# Substitutions in a nanobody against Stutzerimonas nitrititolerans amidohydrolase

Target, the amidohydrolase (possibly a single domain of it): METVNYDLVLADMYRIEGGLLCGSHAEIAIMDGEVEVDRIHRRGKLWESSYCIPYQGKPGLTAVLLSGKCQVRFGVAGAAHHG

Starting nanobody, numbered sequentially like the target: QVQLQESGGGLVQAGESLRLSCAASGGTSSIYVMGWFRQAPGKEREFVASINLSSGSTYAMDFVKGRFTISRDNSKNTLYLQMNSLKPEDTAVYYCAASFFGVITVVEDDYDYWGQGTQVTVSS

Computed backbone of the complex, before any changes:
């Protein structure tokens, strides 16, 4: 097996503008060591909720949040995650 | 409650090296990401590099890639920034920052704790 299943979890994607709950975005780089191998963009409104995006790739990948207001977790599916 | 204290800044000539340290103390058990930002006079604070304390993975901006290395000493709750081949444009106050975020983030607002900063000055 040369691929691993990850969960990319996005939560609390929002901002408050003039007292109104508005959506936000997340721009996420998927990294293999120091090399960016993919970039994921999502926009939406997640208030006190989360959204899981399945992601398949080689072992050892990590994620970096590059822009947006969003909580992010990224890890091997079915494994314990920190954070 | 988490406290961050930077050290190691100073005045050096271009081409020289410095190593910055950041000691973390207090309720550090929930910190997941630590990193460095810098602010030059008259400019906005910008992300330099961060490390995920669980995985050991790192991320650094292109303008320092190959010259700066971020690392940590888990036994001492200490973060380091090794700065080689320093240039006058690296002159700034360098801040240590820590975050509860589950992944590395370059977004300043995602960092929950900040040190007071240490001045790095690189003369030509």
């Amino acid at each position: 097996m040369e691929t691993v299943n990850y969960d990319l979890v996005l939560a609390d994607m929002y901002r408050i503008e003039g007292g109104l709950l508005c959506g936000s975005h997340a721009e996420i780089a998927i990294m293999d060591g120091e090399v960016e191998v993919d970039r994921i963009h999502r926009r939406g409104k997640l208030w006190e909720s989360s959204y899981c995006i399945p992601y398949q790739g080689k072992p050892g990948l990590t994620a970096v949040l590059l822009s947006g207001k969003c909580q992010v977790r990224f890890g091997v599916a079915g494994a314990a995650h920190h954070g | 409650q988490v406290q961050l204290q930077e050290s190691g800044g100073g005045l050096v000539q271009a081409g020289e090296s410095l190593r910055l340290s950041c000691a973390a103390s207090g309720g550090t058990s929930s910190i997941y990401v630590m990193g460095w930002f810098r602010q030059a006079p008259g400019k906005e604070r910008e992300f330099v590099a961060s490390i995920n304390l669980s995985s050991g993975s790192t991320y650094a901006m292109d303008f320092v890639k190959g010259r700066f290395t971020i690392s940590r000493d888990n036994s001492k709750n200490t973060l380091y920034l090794q700065m080689n081949s320093l240039k006058p444009e690296d002159t700034a106050v360098y801040y240590c920052a820590a975050s509860f975020f589950g992944v590395i983030t370059v977004v300043e607002d995602d960092y929950d704790y900040w040190g007071q900063g240490t001045q790095v000055t690189v003369s030509s």

All structures and effects on binding described here were computed predictions, and none was measured.

1. The substitution modeled was V106→W, in the nanobody's CDR3, and it appeared to impair binding severely. In the template, the best design so far, V106 formed a backbone hydrogen bond with target L65 and rested against target L66. With tryptophan, the nanobody could not be placed reliably on the target. The indole was probably too bulky for a position where the two backbones ran so close together. The starting design remained the template.

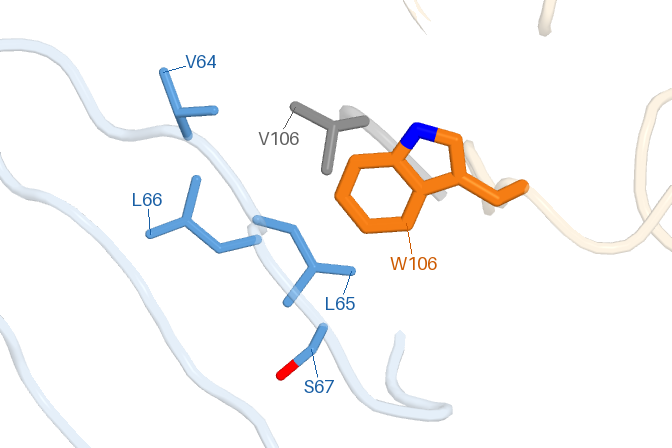
V106→W overlaid on the template's pose near target V64, L65, L66 and S67, with the old side chain gray, the new one orange and target residues blue. Each close-up shows one of several predicted models, with close polar atoms joined by dashes; the description keeps to bonds found in a majority of the models.

2. Relative to the template, V107→I in CDR3 greatly strengthened the predicted association. Valine had touched only target S67, whereas isoleucine also reached target L65 and L66. Its extra carbon plausibly buried more of the greasy leucine surface. Elsewhere, nanobody Y32 lost its contact with target H82, which was evidently dispensable. This variant became the template.

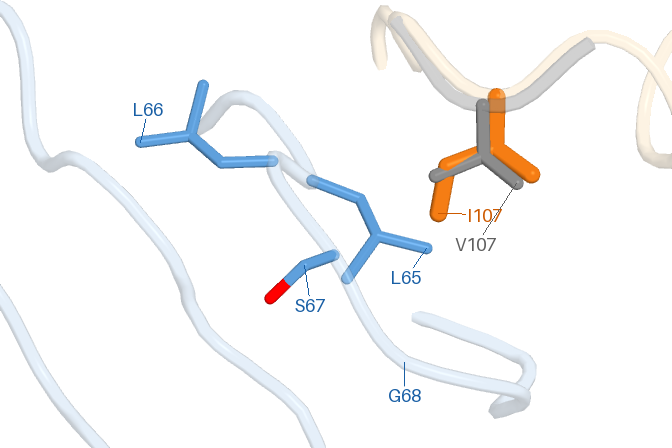
V107→I beside target L65, L66, S67 and G68.

3. After V103→Q in CDR3, predicted binding deteriorated sharply. V103 had nestled against target A63, V72 and R73, and the glutamine variant had no dependable binding geometry. A longer side chain ending in a polar amide presumably suited this largely nonpolar spot less well than compact valine. The template kept V103.

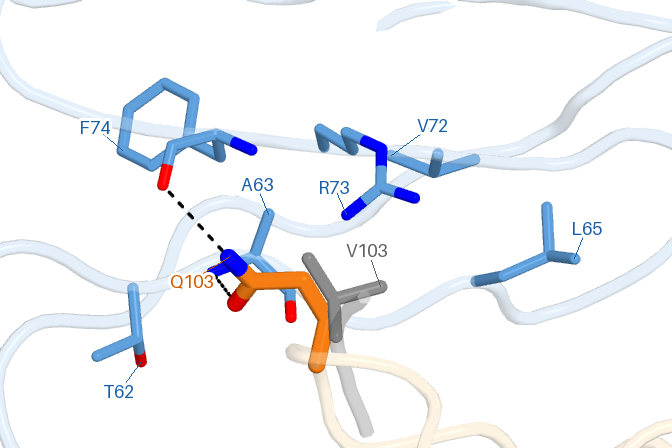
V103→Q with target T62, A63, L65, V72, R73 and F74.

4. V106→T was expected to weaken binding. Threonine kept the backbone hydrogen bond to target L65 and the contact with target L66, and it added hydrogen bonds to the backbone of both. Additional hydrogen bonds need not be a net gain, because a hydroxyl must shed water to form them. Here it also replaced a methyl group beside a leucine, which may explain the decline. Valine stayed.

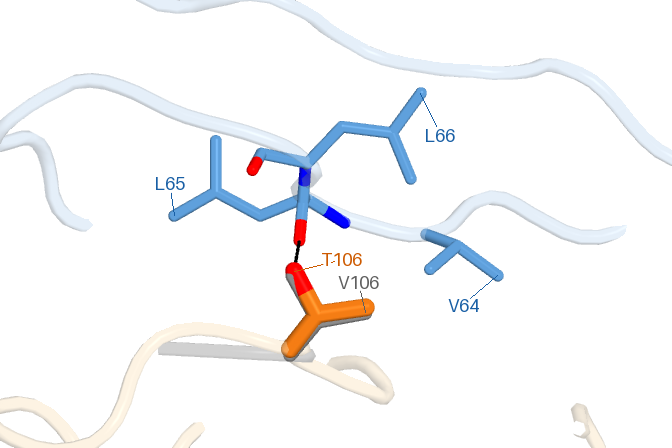
V106→T next to target V64, L65 and L66.

5. The model was given V106→I, which appeared to leave binding essentially unaffected. Like valine, isoleucine bonded through its backbone to target L65 and leaned on target L66, although neighboring nanobody T105 lost touch with target L65. Taken with the tryptophan and threonine variants, this suggested that position 106 preferred a modest, branched hydrocarbon. With nothing gained, the template retained V106.

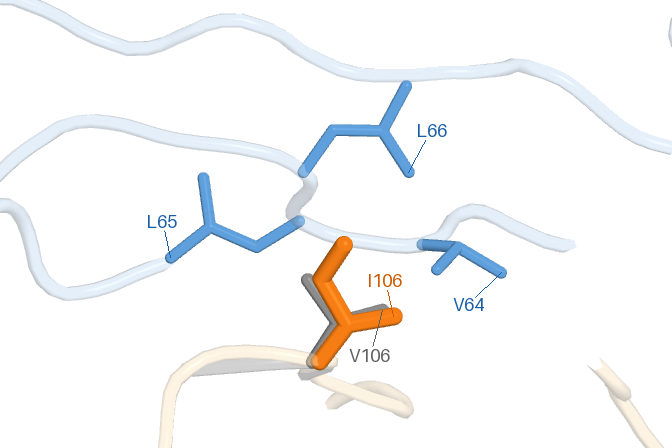
V106→I alongside target V64, L65 and L66.

6. Compared with the template, I107→H greatly weakened the modeled association. Isoleucine had lain across target L65, L66 and S67, but with histidine the complex became uncertain. A flat, polar imidazole was probably a poor replacement for a branched hydrocarbon against leucines. I107 was retained.

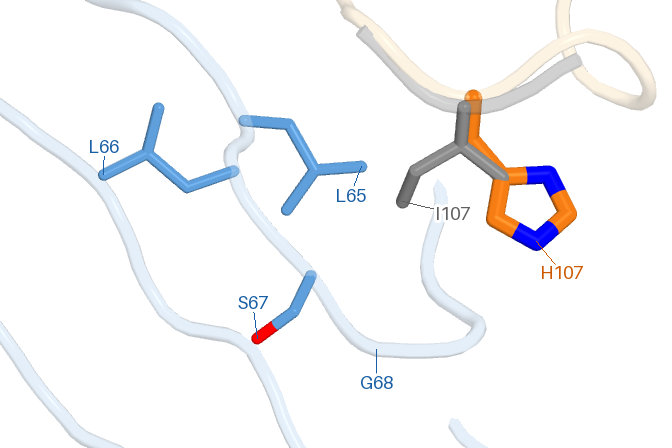
I107→H near target L65, L66, S67 and G68.

7. With S57→R in CDR2 and both I107→M and D110→N in CDR3, predicted binding fell steeply. In the template, S57 had only grazed target T62 and D110 had only grazed target L65, while I107 was well engaged with target L65, L66 and S67. The variant yielded no trustworthy placement. Losing the branched shape at 107 was one possible cause, but so were the bulky arginine and the altered charge, and their effects could not be separated. None of these substitutions was kept.

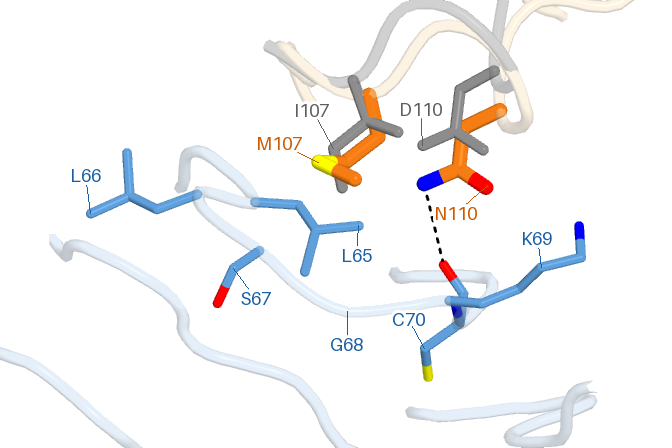
I107→M and D110→N with the target stretch from L65 to C70.

8. I104→V in CDR3 was expected to weaken binding greatly. I104 had lain against target V64 while its backbone hydrogen-bonded to that of target L65. Valine removed just one carbon, yet the nanobody no longer settled convincingly on the target. Isoleucine's reach toward target V64 may have steadied the backbone pairing, though the contacts alone did not explain so large an effect. The template was unchanged.

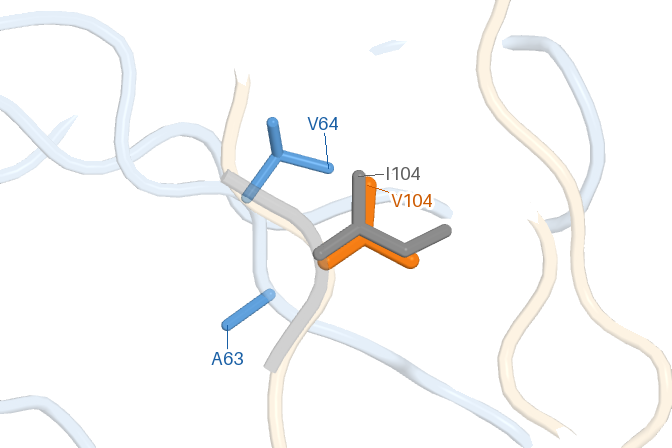
V replacing I at nanobody position 104, beside target A63 and V64.

9. The substitution modeled here was V103→K, and it appeared to impair binding badly. Valine's fit against target A63, V72 and R73 gave way to an unreliable complex. Lysine would have brought a long, charged chain into a mostly nonpolar site next to a positive arginine. Since neutral glutamine had also fared poorly, length and polarity seemed a likelier shared cause than charge alone. V103 stayed.

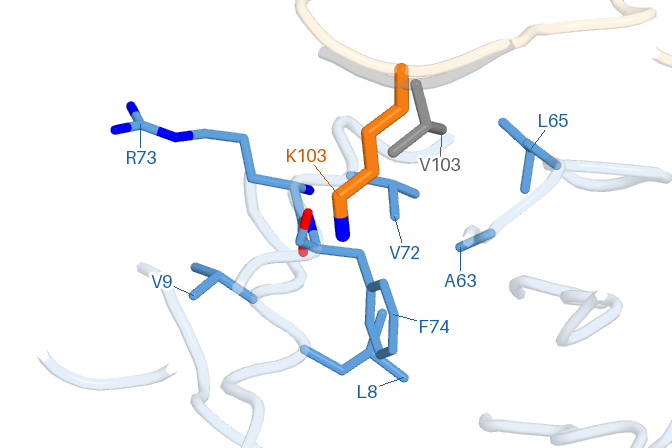
V103→K overlaid on the template's pose, with target L8, V9, A63, L65, V72, R73 and F74.

10. Relative to the template, F101→S in CDR3 greatly weakened the predicted association. The phenyl ring had covered target L65, C70, Q71 and V72, whereas serine made no persistent contact with the target. It was presumably too short either to cover that surface or to reach hydrogen-bonding partners on it. The template kept F101.

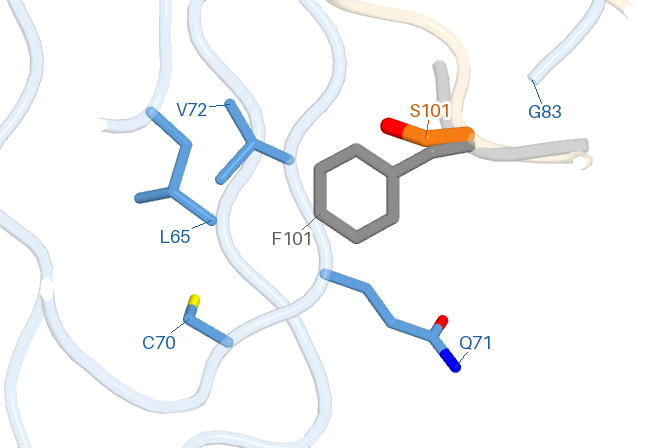
F101→S with target L65, C70, Q71, V72 and G83.

11. After S57→A, F101→W and I107→D together, modeled binding deteriorated markedly. S57 had scarcely met target T62, but F101 had lain over target L65 and C70 to V72, and I107 over target L65 to S67. No credible arrangement emerged for the variant. Aspartate would have put a charge against leucines, and tryptophan might have crowded its site, but no single substitution could be blamed. All were discarded.

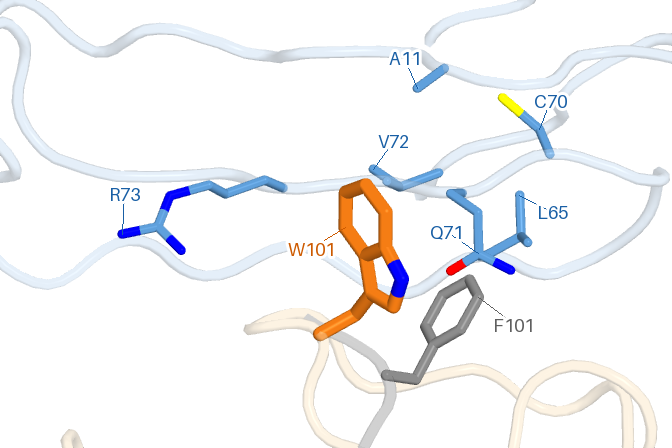
F101→W with target A11, L65, C70, Q71, V72 and R73.

12. F101→Q was expected to improve binding. Glutamine gave up the ring's contact with target L65 but stayed against target Q71, hydrogen-bonding to it and to the backbone of target C70 and V72. Its neighbors joined in: the backbone of nanobody F100 bonded to target Q71, and that of G102 paired with the backbone of target V72. Nanobody Y59, meanwhile, lost contact with target L66. Unlike serine, glutamine apparently had the length to reach the polar groups along this strand edge, and its amide could both donate and accept hydrogen bonds. This variant became the template.

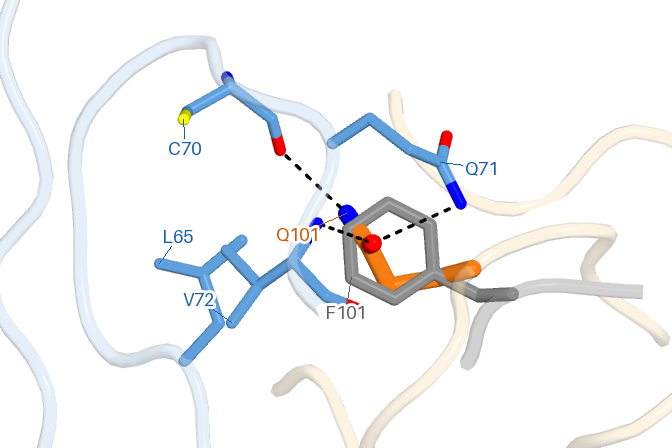
F101→Q beside target L65, C70, Q71 and V72.

13. The model was given Y59→D in CDR2, which appeared to impair binding severely. The tyrosine had rested on target M31 and V64, and with aspartate the nanobody's position became doubtful. A short, charged side chain was unlikely to cover those hydrophobic residues as an aromatic ring had, which suggested that support from outside CDR3 mattered too. Y59 was retained.

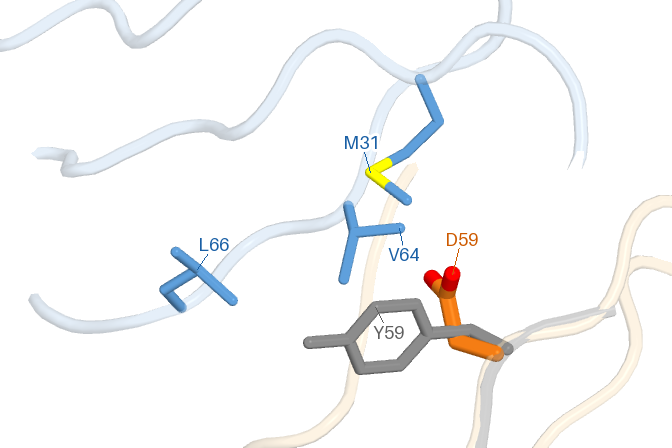
Y59→D overlaid on the template's pose, near target M31, V64 and L66.

14. Against the template, the CDR3 combination of I107→V, E108→A and D109→E weakened the predicted association. Valine at 107 again touched only target S67, giving up target L65 and L66. Positions 108 and 109 had no lasting target contact before or after. The shorter side chain at 107 was the likeliest cause, since variant 2 had isolated the reverse substitution and shown a large gain. The template stayed as it was.

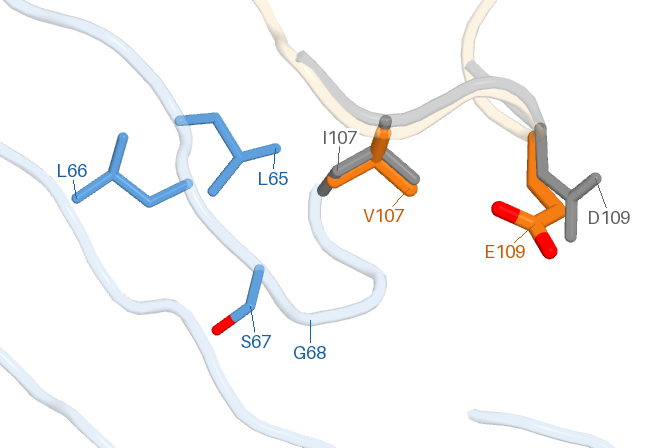
I107→V and D109→E with target L65, L66, S67 and G68.

15. Following I104→W, predicted binding deteriorated greatly. Isoleucine's contact with target V64 and its backbone bond to target L65 were replaced by a complex that could not be modeled with confidence. The indole may have been too large to let the backbones meet. With both a smaller and a larger hydrophobic residue disfavored, position 104 seemed to require a close match of shape. I104 stayed.

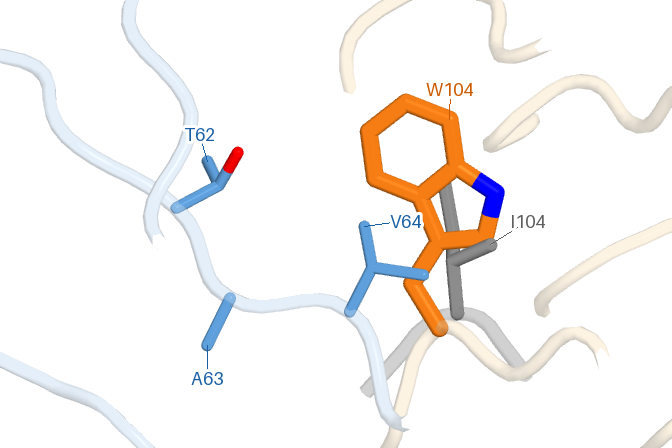
I104→W near target T62, A63 and V64.

16. Y32→N in CDR1, combined with E108→A and D109→E, was expected to improve binding. Y32 had only brushed target R73, and none of the new side chains held a consistent target contact. Elsewhere, nanobody V103 gained a backbone hydrogen bond with target V72. The substitutions may have let CDR3 settle better, but their own contacts did not explain the gain, and none was tested alone. All were carried into the new template.

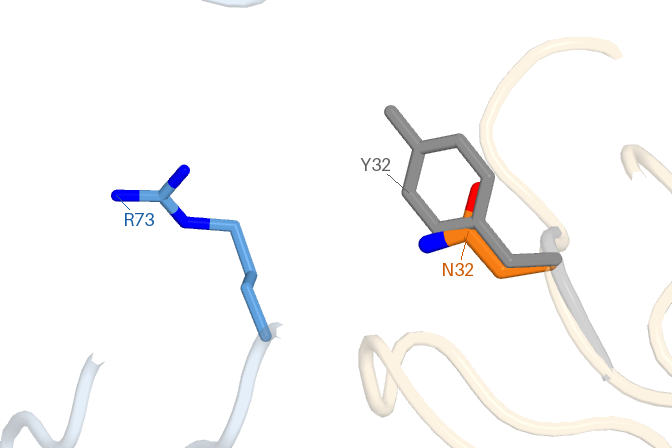
Y32→N near target R73.

17. The substitution modeled on this template was V103→Q, and it appeared to impair binding greatly. Glutamine preserved valine's contacts with target A63, V72 and R73 and the backbone bond to target V72. It also reached target F74 and hydrogen-bonded to its backbone. These contacts did not account for the loss, although the cost of burying a flexible, polar side chain would fit both glutamine variants and the lysine one. The template kept V103.

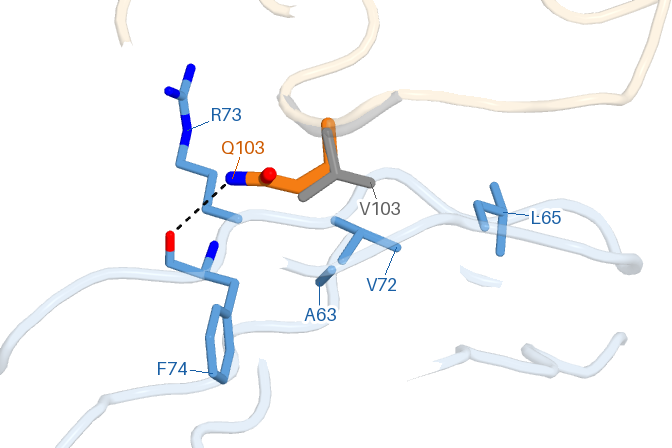
V103→Q among target A63, L65, V72, R73 and F74.

The best design overall was variant 16, which carried Y32→N, F101→Q, V107→I, E108→A and D109→E. Its interface was modeled with confidence, and it was predicted to bind far better than the starting nanobody.

Its sequence: QVQLQESGGGLVQAGESLRLSCAASGGTSSINVMGWFRQAPGKEREFVASINLSSGSTYAMDFVKGRFTISRDNSKNTLYLQMNSLKPEDTAVYYCAASFQGVITVIAEDYDYWGQGTQVTVSS

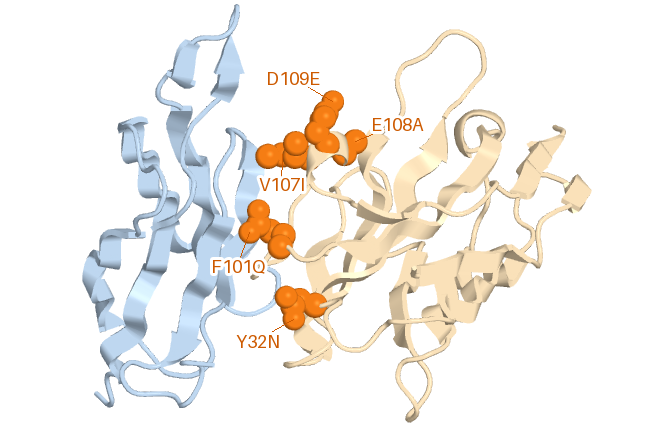
The whole final complex, with the target pale blue, the nanobody pale orange and the side chains that differ from the start as orange spheres.

Against this target, the predictions favored a CDR3 whose residues 100 to 107 ran along the target's strands, with the backbones of G102 and V103 bonded to target V72 and those of I104 and V106 to target L65. Branched hydrocarbons of the appropriate size did best along this stretch: valine at 103 against target A63, V72 and R73, isoleucine at 104 against target V64, valine or isoleucine at 106 against target L66, and isoleucine at 107 across target L65 to S67. Position 101 differed, favoring a glutamine long enough to hydrogen-bond with target C70, Q71 and V72. Outside CDR3, the predictions favored keeping aromatic Y59 over target M31 and V64. Nanobody framework K65 also bonded to the backbone of target E34, but was never varied.

The predictions argued against tryptophan at 104 or 106, against shortening the side chains at 104 or 107, and against serine at 101 or aspartate at 59. They also disfavored the polar or charged residues tried at 103, 106 and 107, even where these added hydrogen bonds.